The starting design was an antibody Fv set against a DUF968 domain-containing protein from Rhodobacterales.

Target: MSRITPMRGPIQKAPPVAKDPRHLARVRELPCIICEEFGMRQTSPTTAHHVIHDRHGTRKTPDLMALPLCDGHHQGLFDTSKVAIHREPLRWRELYGPDHGWVARVLDTLDVR

Starting design: VH: QVQLQESGPGLVKPSETLSLTCTVSGFSASLYSVHWVRQAPGKGLEWLGVILRTGIAFYNTPFTSRLTISVDTSKNQFSLKLSSVTAADTAVYYCARLRPARGAHWGQGTLVTVSS VL: EIVLTQSPDFQSVTPKEKVTITCRASQSVNGELHWYQQKPDQSPKLLIKHDSELLSGIPSRFSGSGSGTDFTLTINSLEAEDAATYYCQQQDNPRATFGQGTKLEIK

In silico complex, binder last:
């Protein structure tokens, strides 16, 4: 007979969010979309950036709304050679437009319907 | 396959507005940026501006007061208007996708002559 | 704004010789220097991207080198078909800048 009360921690559930880890993995394999569009040398690995511009209230950004950004264009954690959206979100928007405006291009590149 | 084609009048009178269209196929104008470049006879390439897929346009500094670049996504077309033209604006005008990773794609160019 | 200055403006060259064209940027560029070839009555053709990366289908006699502000296009053994005007180009996010061009002719 199996034990009745196995040791378990509390179940921690993330808030409901449209998750798609396979999509995020595919996004991370793409070139940085800003480097690619503007002919820049990509100097850090591509990361998945969940869009942040014009967010309304507490809405979560689904995984399908992720962009391929190098660290330099994303967080600037170790690549400081570019305009990072999390450091300078208004300057990034001024140069490249709102980040959510790139999502349709990513979906087209990955042939997502 | 990616194609870009410039069209418009070949002759424009001084002080009038030069107006060109770039019709694209093989990609959606709503998803990709397009640049405009011109080349006066016997001279080098001169970048005029870019319109991003977001609708934001950036212009080469000498042209900021005279140049308008726009997009009509329903027609898959980009447009260029250059006002108050002079003979110095006589050139071949190109539209192009400048994406070096995929090999840049240029239209054939269209000659615009500014003459009375 | 970044200014690209090419040298020489013009060069008359014997086939089979090595040709060197330089491009100097007014400030450091971050691996974003590209080279175009333009033949008479044709649109420009991209040869080299990101300083030194040859595009598919471009003959191996073409090479690019340099960093910072000083860049070089080399044709190791010039062929008659290489007579053209060459431009360096840089995208200064989201703007683009072209050098003034270098015309190569065959002696």
């Amino acid at each position: 007979m199996s034990r009745i009360t196995p040791m378990r921690g509390p179940i921690q559930k993330a808030p409901p969010v449209a998750k798609d880890p396979r999509h995020l993995a595919r996004v991370r394999e793409l070139p940085c979309i800003i480097c690619e569009e503007f002919g820049m040398r990509q100097t850090s690995p591509t990361t998945a950036h969940h869009v942040i511009h014009d967010r309304h209230g507490t809405r979560k950004t689904p995984d399908l709304m992720a962009l391929p950004l190098c660290d330099g264009h994303h967080q600037g954690l170790f690549d400081t050679s570019k305009v990072a959206i999390h450091r300078e979100p208004l300057r990034w928007r001024e140069l490249y437009g709102p980040d959510h405006g790139w999502v349709a291009r990513v979906l087209d590149t990955l042939d997502v319907r | 396959q990616v194609q870009l084609q410039e069209s418009g009048p070949g002759l424009v009178k001084p002080s009038e507005t030069l107006s060109l269209t770039c019709t694209v196929s093989g990609f959606s104008a709503s998803l990709y940026s397009v640049h405009w470049v011109r080349q006066a006879p016997g001279k080098g390439l001169e970048w005029l501006g870019v319109i991003l897929r977001t609708g934001i346009a950036f212009y080469n500094t000498p042209f900021t007061s005279r140049l308008t670049i726009s997009v009509d996504t329903s027609k898959n077309q980009f447009s260029l208007k250059l006002s108050s033209v002079t003979a110095a604006d006589t050139a071949v005008y190109y539209c192009a996708r400048l994406r070096p990773a995929r090999g840049a794609h240029w239209g054939q160019g269209t000659l615009v002559t500014v003459s009375s | 704004e970044i200014v690209l200055t090419q040298s020489p403006d013009f060069q008359s060259v014997t086939p089979k010789e090595k040709v060197t064209i330089t491009c100097r940027a007014s400030q450091s560029v971050n691996g974003e220097l590209h080279w175009y070839q333009q033949k008479p009555d044709q649109s420009p053709k991209l040869l080299i991207k990101h300083d030194s990366e040859l595009l598919s289908g471009i003959p191996s006699r073409f090479s690019g080198s340099g960093s910072g502000t000083d860049f070089t296009l080399t044709i190791n053994s010039l062929e008659a078909e290489d007579a053209a005007t060459y431009y360096c180009q840089q995208q200064d996010n989201p703007r683009a800048t072209f050098g003034q061009g270098t015309k190569l002719e065959i002696k």

Numbering is sequential along each chain. Binder residues are marked heavy or light, and unmarked residues are the target's. The light chain and CDR-H3 gathered around Glu36 to Arg41, where a helix runs into a loop. CDR-H1 met Glu37 and the helix bearing Arg105 and Asp108, while CDR-H2 lay along Leu95 to Trp102.

All structures and outcomes here were computed by structure prediction, not measured in an assay.

## Step 1: heavy Y32L, light E32Y

Heavy Tyr32 rested on Arg105 and hydrogen-bonded to Asp108, while light Glu32 grazed Gly39 to Arg41. With leucine and tyrosine in their respective places, predicted binding was reduced. The variant could not be placed reliably, so loss of the Asp108 bond is only a possible cause.

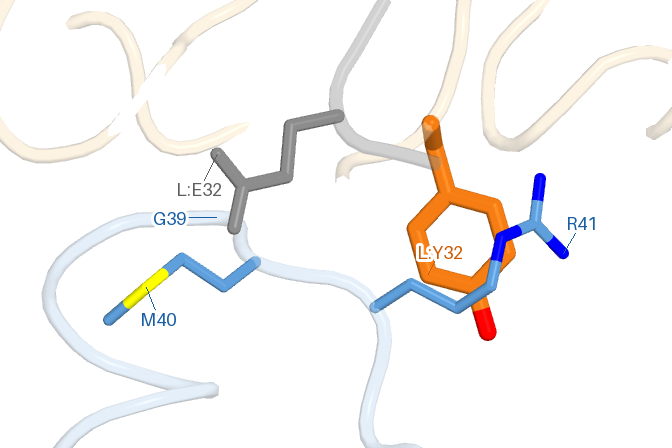
Light E32Y beside Gly39, Met40 and Arg41, with the old side chain gray, the new one orange and target residues blue. In every panel, a dashed line is a polar contact in that particular model; a bond that most other predictions lack is treated as absent in the text.

## Step 2: heavy Y32R, heavy S33K

Basic residues replaced heavy Tyr32, the partner of Arg105 and Asp108, and heavy Ser33, which hydrogen-bonded to Glu37. Predicted affinity decreased. Again no trustworthy pose emerged, though long, positive side chains may be unwelcome near Arg105.

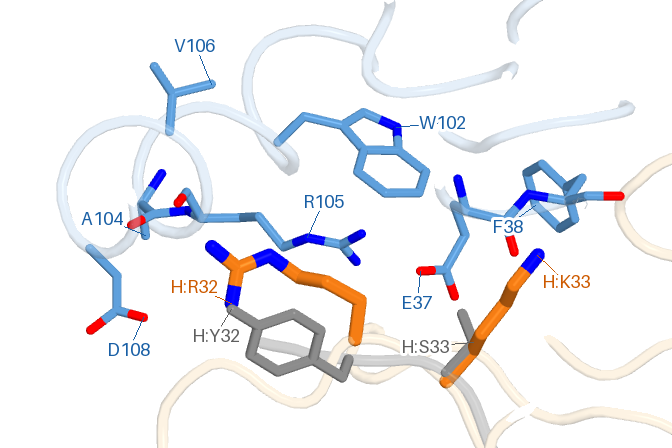
Heavy Y32R and S33K laid onto the earlier pose, near Glu37, Arg105 and Asp108.

## Step 3: heavy F58H, heavy A101N

Heavy Phe58 lay against Leu95, and heavy Ala101 scarcely reached Glu36. The modelled interface improved greatly, making this variant the reference.

Heavy His58 kept the packing and added a hydrogen bond to the Leu95 backbone, which a phenyl ring cannot form. Heavy Asn101 settled against Gly39, and heavy Thr54 gained a bond to the Tyr96 backbone. Better pairing with exposed backbone probably helped, although neither substitution was tested alone.

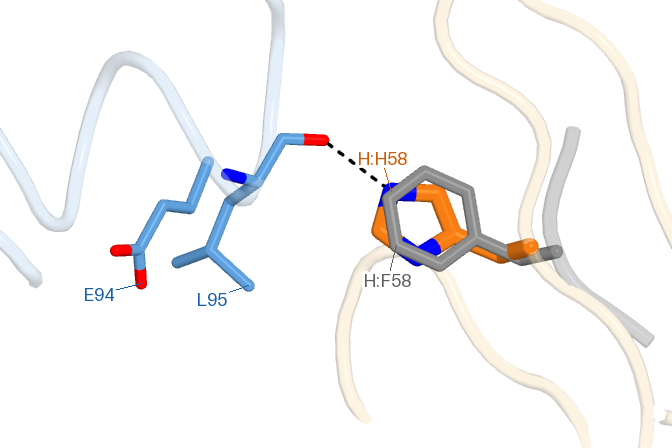
Heavy F58H beside Glu94 and Leu95.

## Step 4: heavy H58Y, light N93D

Heavy His58 held Leu95, while light Asn93 touched Phe38 and Met40 and hydrogen-bonded to Tyr96. This pair was predicted to be deleterious. Heavy Tyr58 bonded to the backbones of Glu94 and Leu95, but light Asp93 made no lasting contact. A carboxylate may suit that largely nonpolar patch poorly, or the larger ring may carry its own cost.

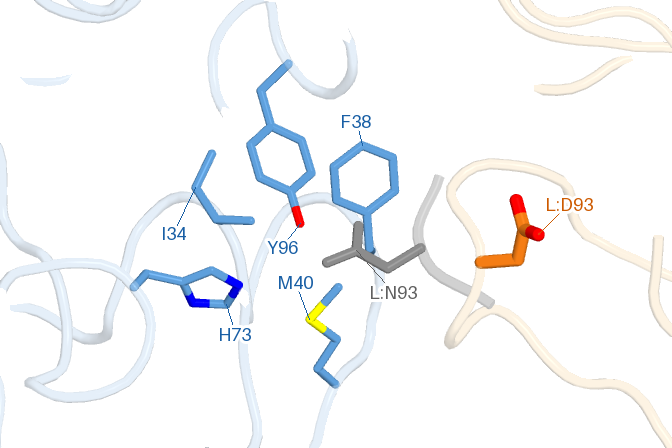
Light N93D near Phe38, Met40 and Tyr96.

## Step 5: heavy I56V, light E32N

In the reference, heavy Ile56 sat on Gly97, and light Glu32 contacted Met40 and bonded to the Arg41 backbone. Predicted affinity increased, and both substitutions were carried forward. Light Asn32 made the same contacts with a shorter, neutral side chain, while heavy Val56 only skimmed Arg93 to Gly97. The contacts do not explain the gain.

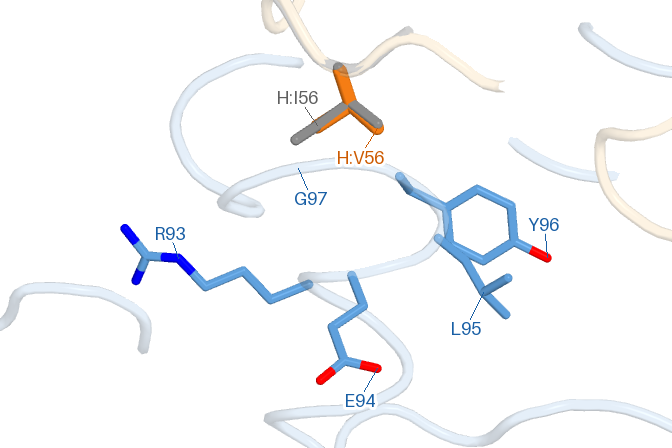
Heavy I56V alongside Arg93 to Gly97.

## Step 6: heavy H58F, light N93G

Heavy His58, bonded to the Leu95 backbone, reverted to phenylalanine, and glycine replaced light Asn93, which engaged Met40 and Tyr96. The modelled interface deteriorated. Heavy Phe58 still touched Leu95, but the hydrogen bonds at both positions vanished. In line with step 3, losing the histidine's bond plausibly contributed.

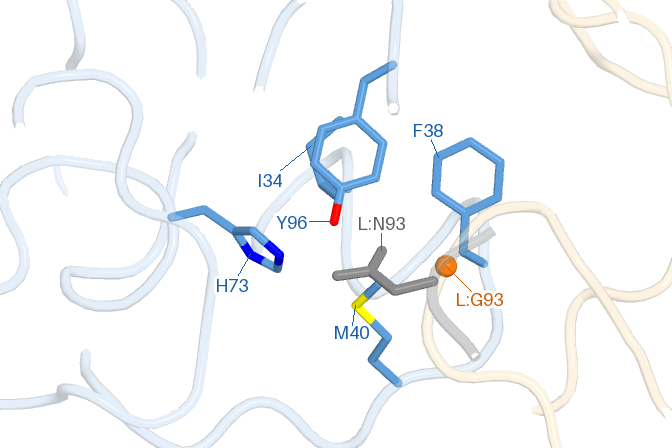
Light N93G near Phe38, Met40 and Tyr96.

## Step 7: heavy N101Y, light G31K

Heavy Asn101 now lay loosely by Cys35, Glu36, Gly39 and Met40, and light Gly31 by Arg41. Enlarging both left predicted binding unchanged. Heavy Tyr101 pressed on Cys35 and Glu36 and bonded to the Met40 and Gln42 backbones, while light Lys31 met Arg41. Bringing like charges together may have offset the added contact.

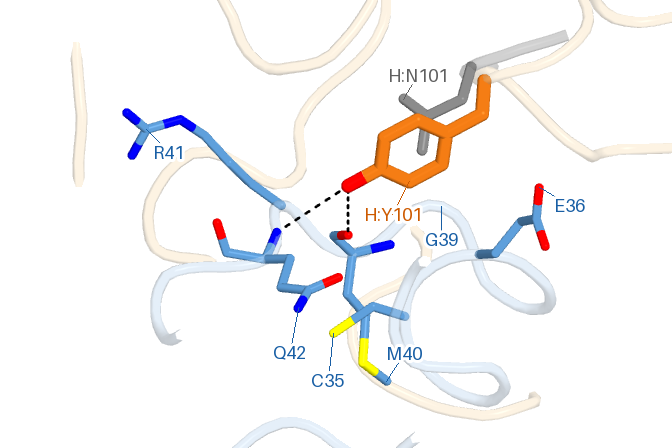
Heavy N101Y with Cys35, Glu36, Met40 and Gln42.

## Step 8: heavy T54V, light G31N

Heavy Thr54 bonded to the Tyr96 backbone and nestled against Tyr96, Gly97, Gly101 and Trp102; light Gly31 grazed Arg41. The change was predicted to be neutral. Heavy Val54 lost steady contact, and light Asn31 stayed peripheral. Heavy Arg53 picked up a bond to the Tyr96 backbone, perhaps compensating.

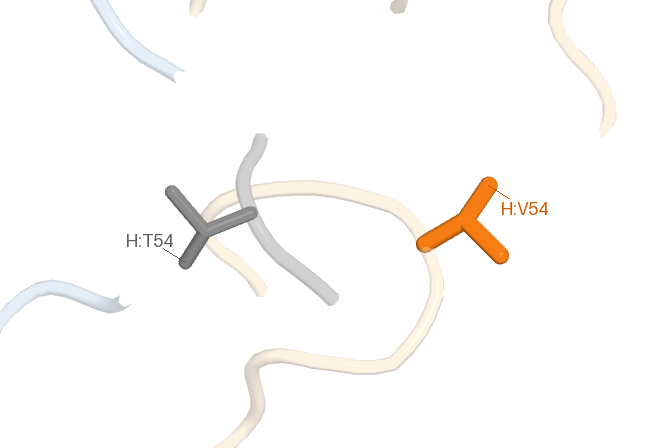
Heavy T54V, with the old binder laid onto the new pose and no target residue close enough to draw.

## Step 9: heavy A29V, heavy R102T

Heavy Ala29 had no stable target contact, whereas heavy Arg102 formed a salt bridge with Glu36. Predicted affinity stayed about level. Neither new residue engaged the target, suggesting that the bridge was dispensable, as can happen when water solvates the separated charges well.

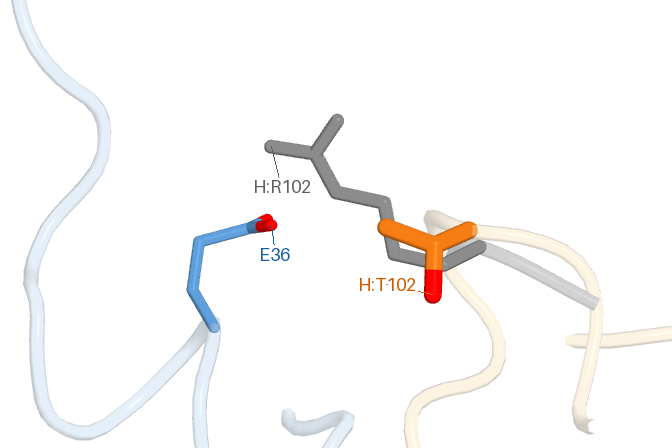
Heavy R102T near Glu36.

## Step 10: heavy R102Y, light N93V

Heavy Arg102 paired with Glu36, and light Asn93 touched Met40 and bonded to Tyr96. The modelled interface held steady. Heavy Tyr102 hydrogen-bonded to Glu36, while light Val93 merely brushed Met40. The asparagine's bond thus seemed optional, which hints that replacing heavy His58 mattered in steps 4 and 6.

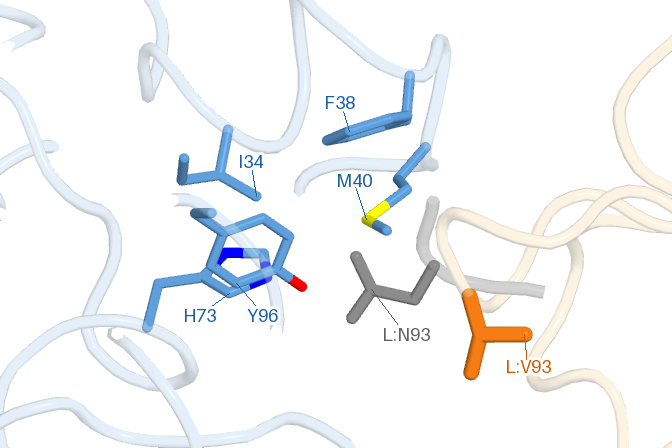
Light N93V near Phe38, Met40 and Tyr96.

## Step 11: heavy T54W, light N32Y

Aromatic residues replaced heavy Thr54 and light Asn32, which bonded to the backbones of Tyr96 and Arg41, respectively. Predicted binding was reduced. Heavy Trp54 lay on Pro98 and Gly101, and light Tyr32 on Met40 and Arg41, with neither bond retained. Since valine had been tolerated at heavy 54, tryptophan's bulk or the light-chain change seems the likelier cause.

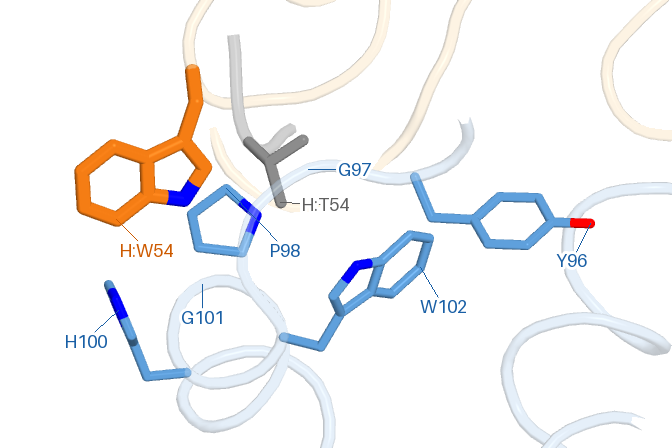
Heavy T54W beside Tyr96, Pro98, Gly101 and Trp102.

## Step 12: heavy R99H, light N30R

Heavy Arg99 held Glu36 through a salt bridge and a backbone hydrogen bond, but sat near Arg105. Light Asn30 hovered by Arg41 and Ser81. Predicted affinity was essentially unaltered. Heavy His99 hardly reached Glu36, and light Arg30 only grazed Ser81. Relief of repulsion from Arg105 may have balanced the lost attraction.

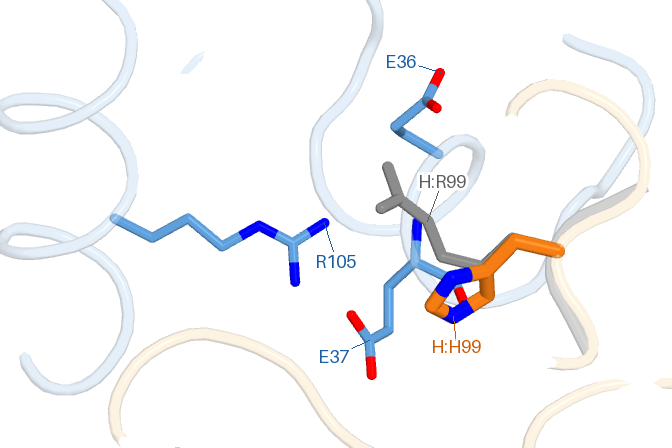
Heavy R99H with Glu36, Glu37 and Arg105.

## Step 13: heavy R99D, light N93S

This step reversed the charge of heavy Arg99, partner of Glu36, and shortened light Asn93, which contacted Met40 and Tyr96. Predicted binding was unchanged. Light Ser93 kept the Tyr96 hydrogen bond and leaned on Phe38. Heavy Asp99 made only glancing contact with Glu36 and Gly39, again suggesting little net value in the arginine.

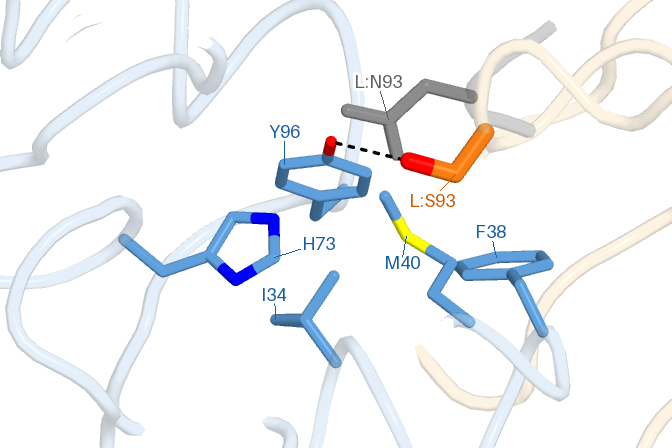
Light N93S near Phe38, Met40 and Tyr96.

## Step 14: light N32L, light P94M

Light Asn32 touched Met40 and bonded to the Arg41 backbone, while light Pro94 rested on Phe38 and Leu95. The modelled interface deteriorated sharply. Light Met94 kept that packing and added Tyr96, but light Leu32 lay against Arg41 without the bond. Losing the polar group, the proline's rigidity, or both probably outweighed the extra hydrophobic contact.

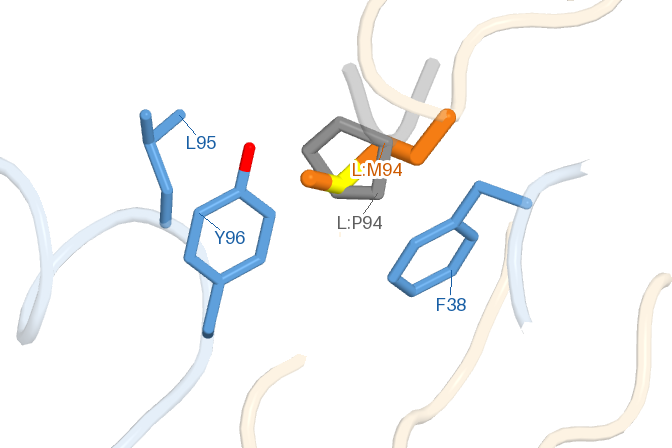
Light P94M against Phe38, Leu95 and Tyr96.

## Step 15: heavy R53F, heavy R102I

Heavy Arg53 bonded to the Gly101 backbone and lay on Trp102, and heavy Arg102 paired with Glu36. Making both hydrophobic was predicted to be neutral. Heavy Phe53 retained the Trp102 contact, heavy Ile102 only brushed Glu36, and heavy Arg99 gained a salt bridge to Glu37. Packing alone apparently sufficed at heavy 53.

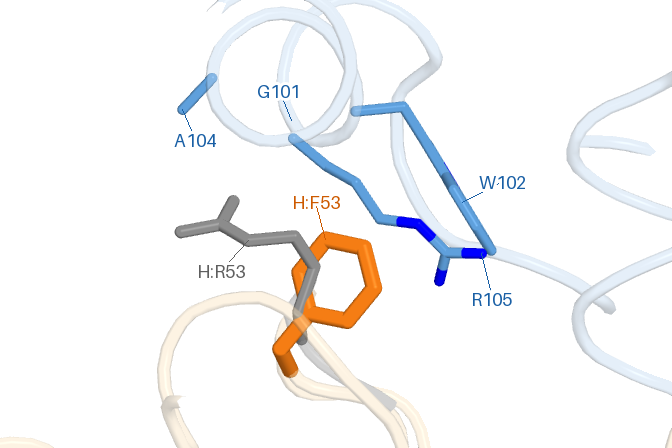
Heavy R53F beside Gly101 and Trp102.

## Step 16: heavy R53P, heavy G103S

Proline replaced heavy Arg53, which engaged Gly101 and Trp102, and serine replaced heavy Gly103, which had no steady partner. Predicted binding improved, and this variant became the reference.

Heavy Pro53 stayed on Trp102, while heavy Ser103 made no lasting contact. Heavy Ser33 engaged Glu37 more fully and heavy Thr54 reached Pro98, although heavy Arg99 lost its bonds to Glu36. Both substitutions restrict backbone freedom, so either might have steadied a useful loop shape.

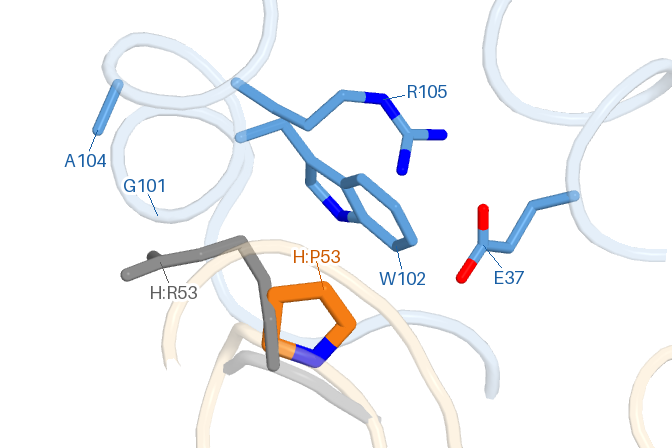
Heavy R53P with Glu37, Gly101 and Trp102.

## The resulting design and its target

The step 16 variant ranked best overall, with predicted binding greatly improved over the start. It carried heavy R53P, I56V, F58H, A101N and G103S, together with light E32N.

Final design: VH: QVQLQESGPGLVKPSETLSLTCTVSGFSASLYSVHWVRQAPGKGLEWLGVILPTGVAHYNTPFTSRLTISVDTSKNQFSLKLSSVTAADTAVYYCARLRPNRSAHWGQGTLVTVSS VL: EIVLTQSPDFQSVTPKEKVTITCRASQSVNGNLHWYQQKPDQSPKLLIKHDSELLSGIPSRFSGSGSGTDFTLTINSLEAEDAATYYCQQQDNPRATFGQGTKLEIK

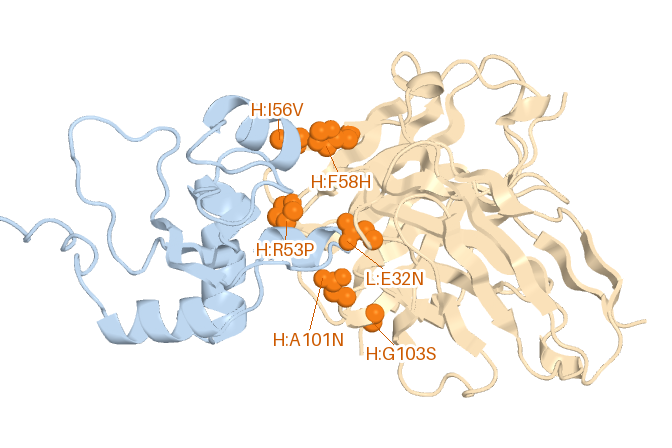
The whole final complex, with the target pale blue, the binder pale orange and side chains that differ from the start as orange spheres.

The predictions favored compact polar side chains that hydrogen-bond to exposed target backbone, notably heavy His58 at Leu95 and light Asn32 at Arg41. Because substitutions came in pairs, these assignments remain inferences. Heavy Thr54 and Asn101 made similar bonds but tolerated some replacement, and light His34 and Gln91 bonded to the Gly39 and Phe38 backbones.

Around these bonds, the favored design placed heavy Leu52, heavy Pro53 and light Pro94 against the aromatic surface of Phe38, Tyr96 and Trp102. It kept heavy Leu31 and Tyr32 on the Arg105 helix, small heavy Ser33 at Glu37, and light His50 and Glu53 at Arg41. The salt bridges from heavy 99 and 102 appeared negotiable.

The predictions disfavored variants that replaced heavy Tyr32, put phenylalanine or tyrosine at heavy 58, or put leucine or tyrosine at light 32. Their companion changes also warrant caution: lysine at heavy 33, tryptophan at heavy 54, aspartate or glycine at light 93, and methionine at light 94. Overall, the models favored well-placed backbone hydrogen bonds and snug packing over added bulk or charge.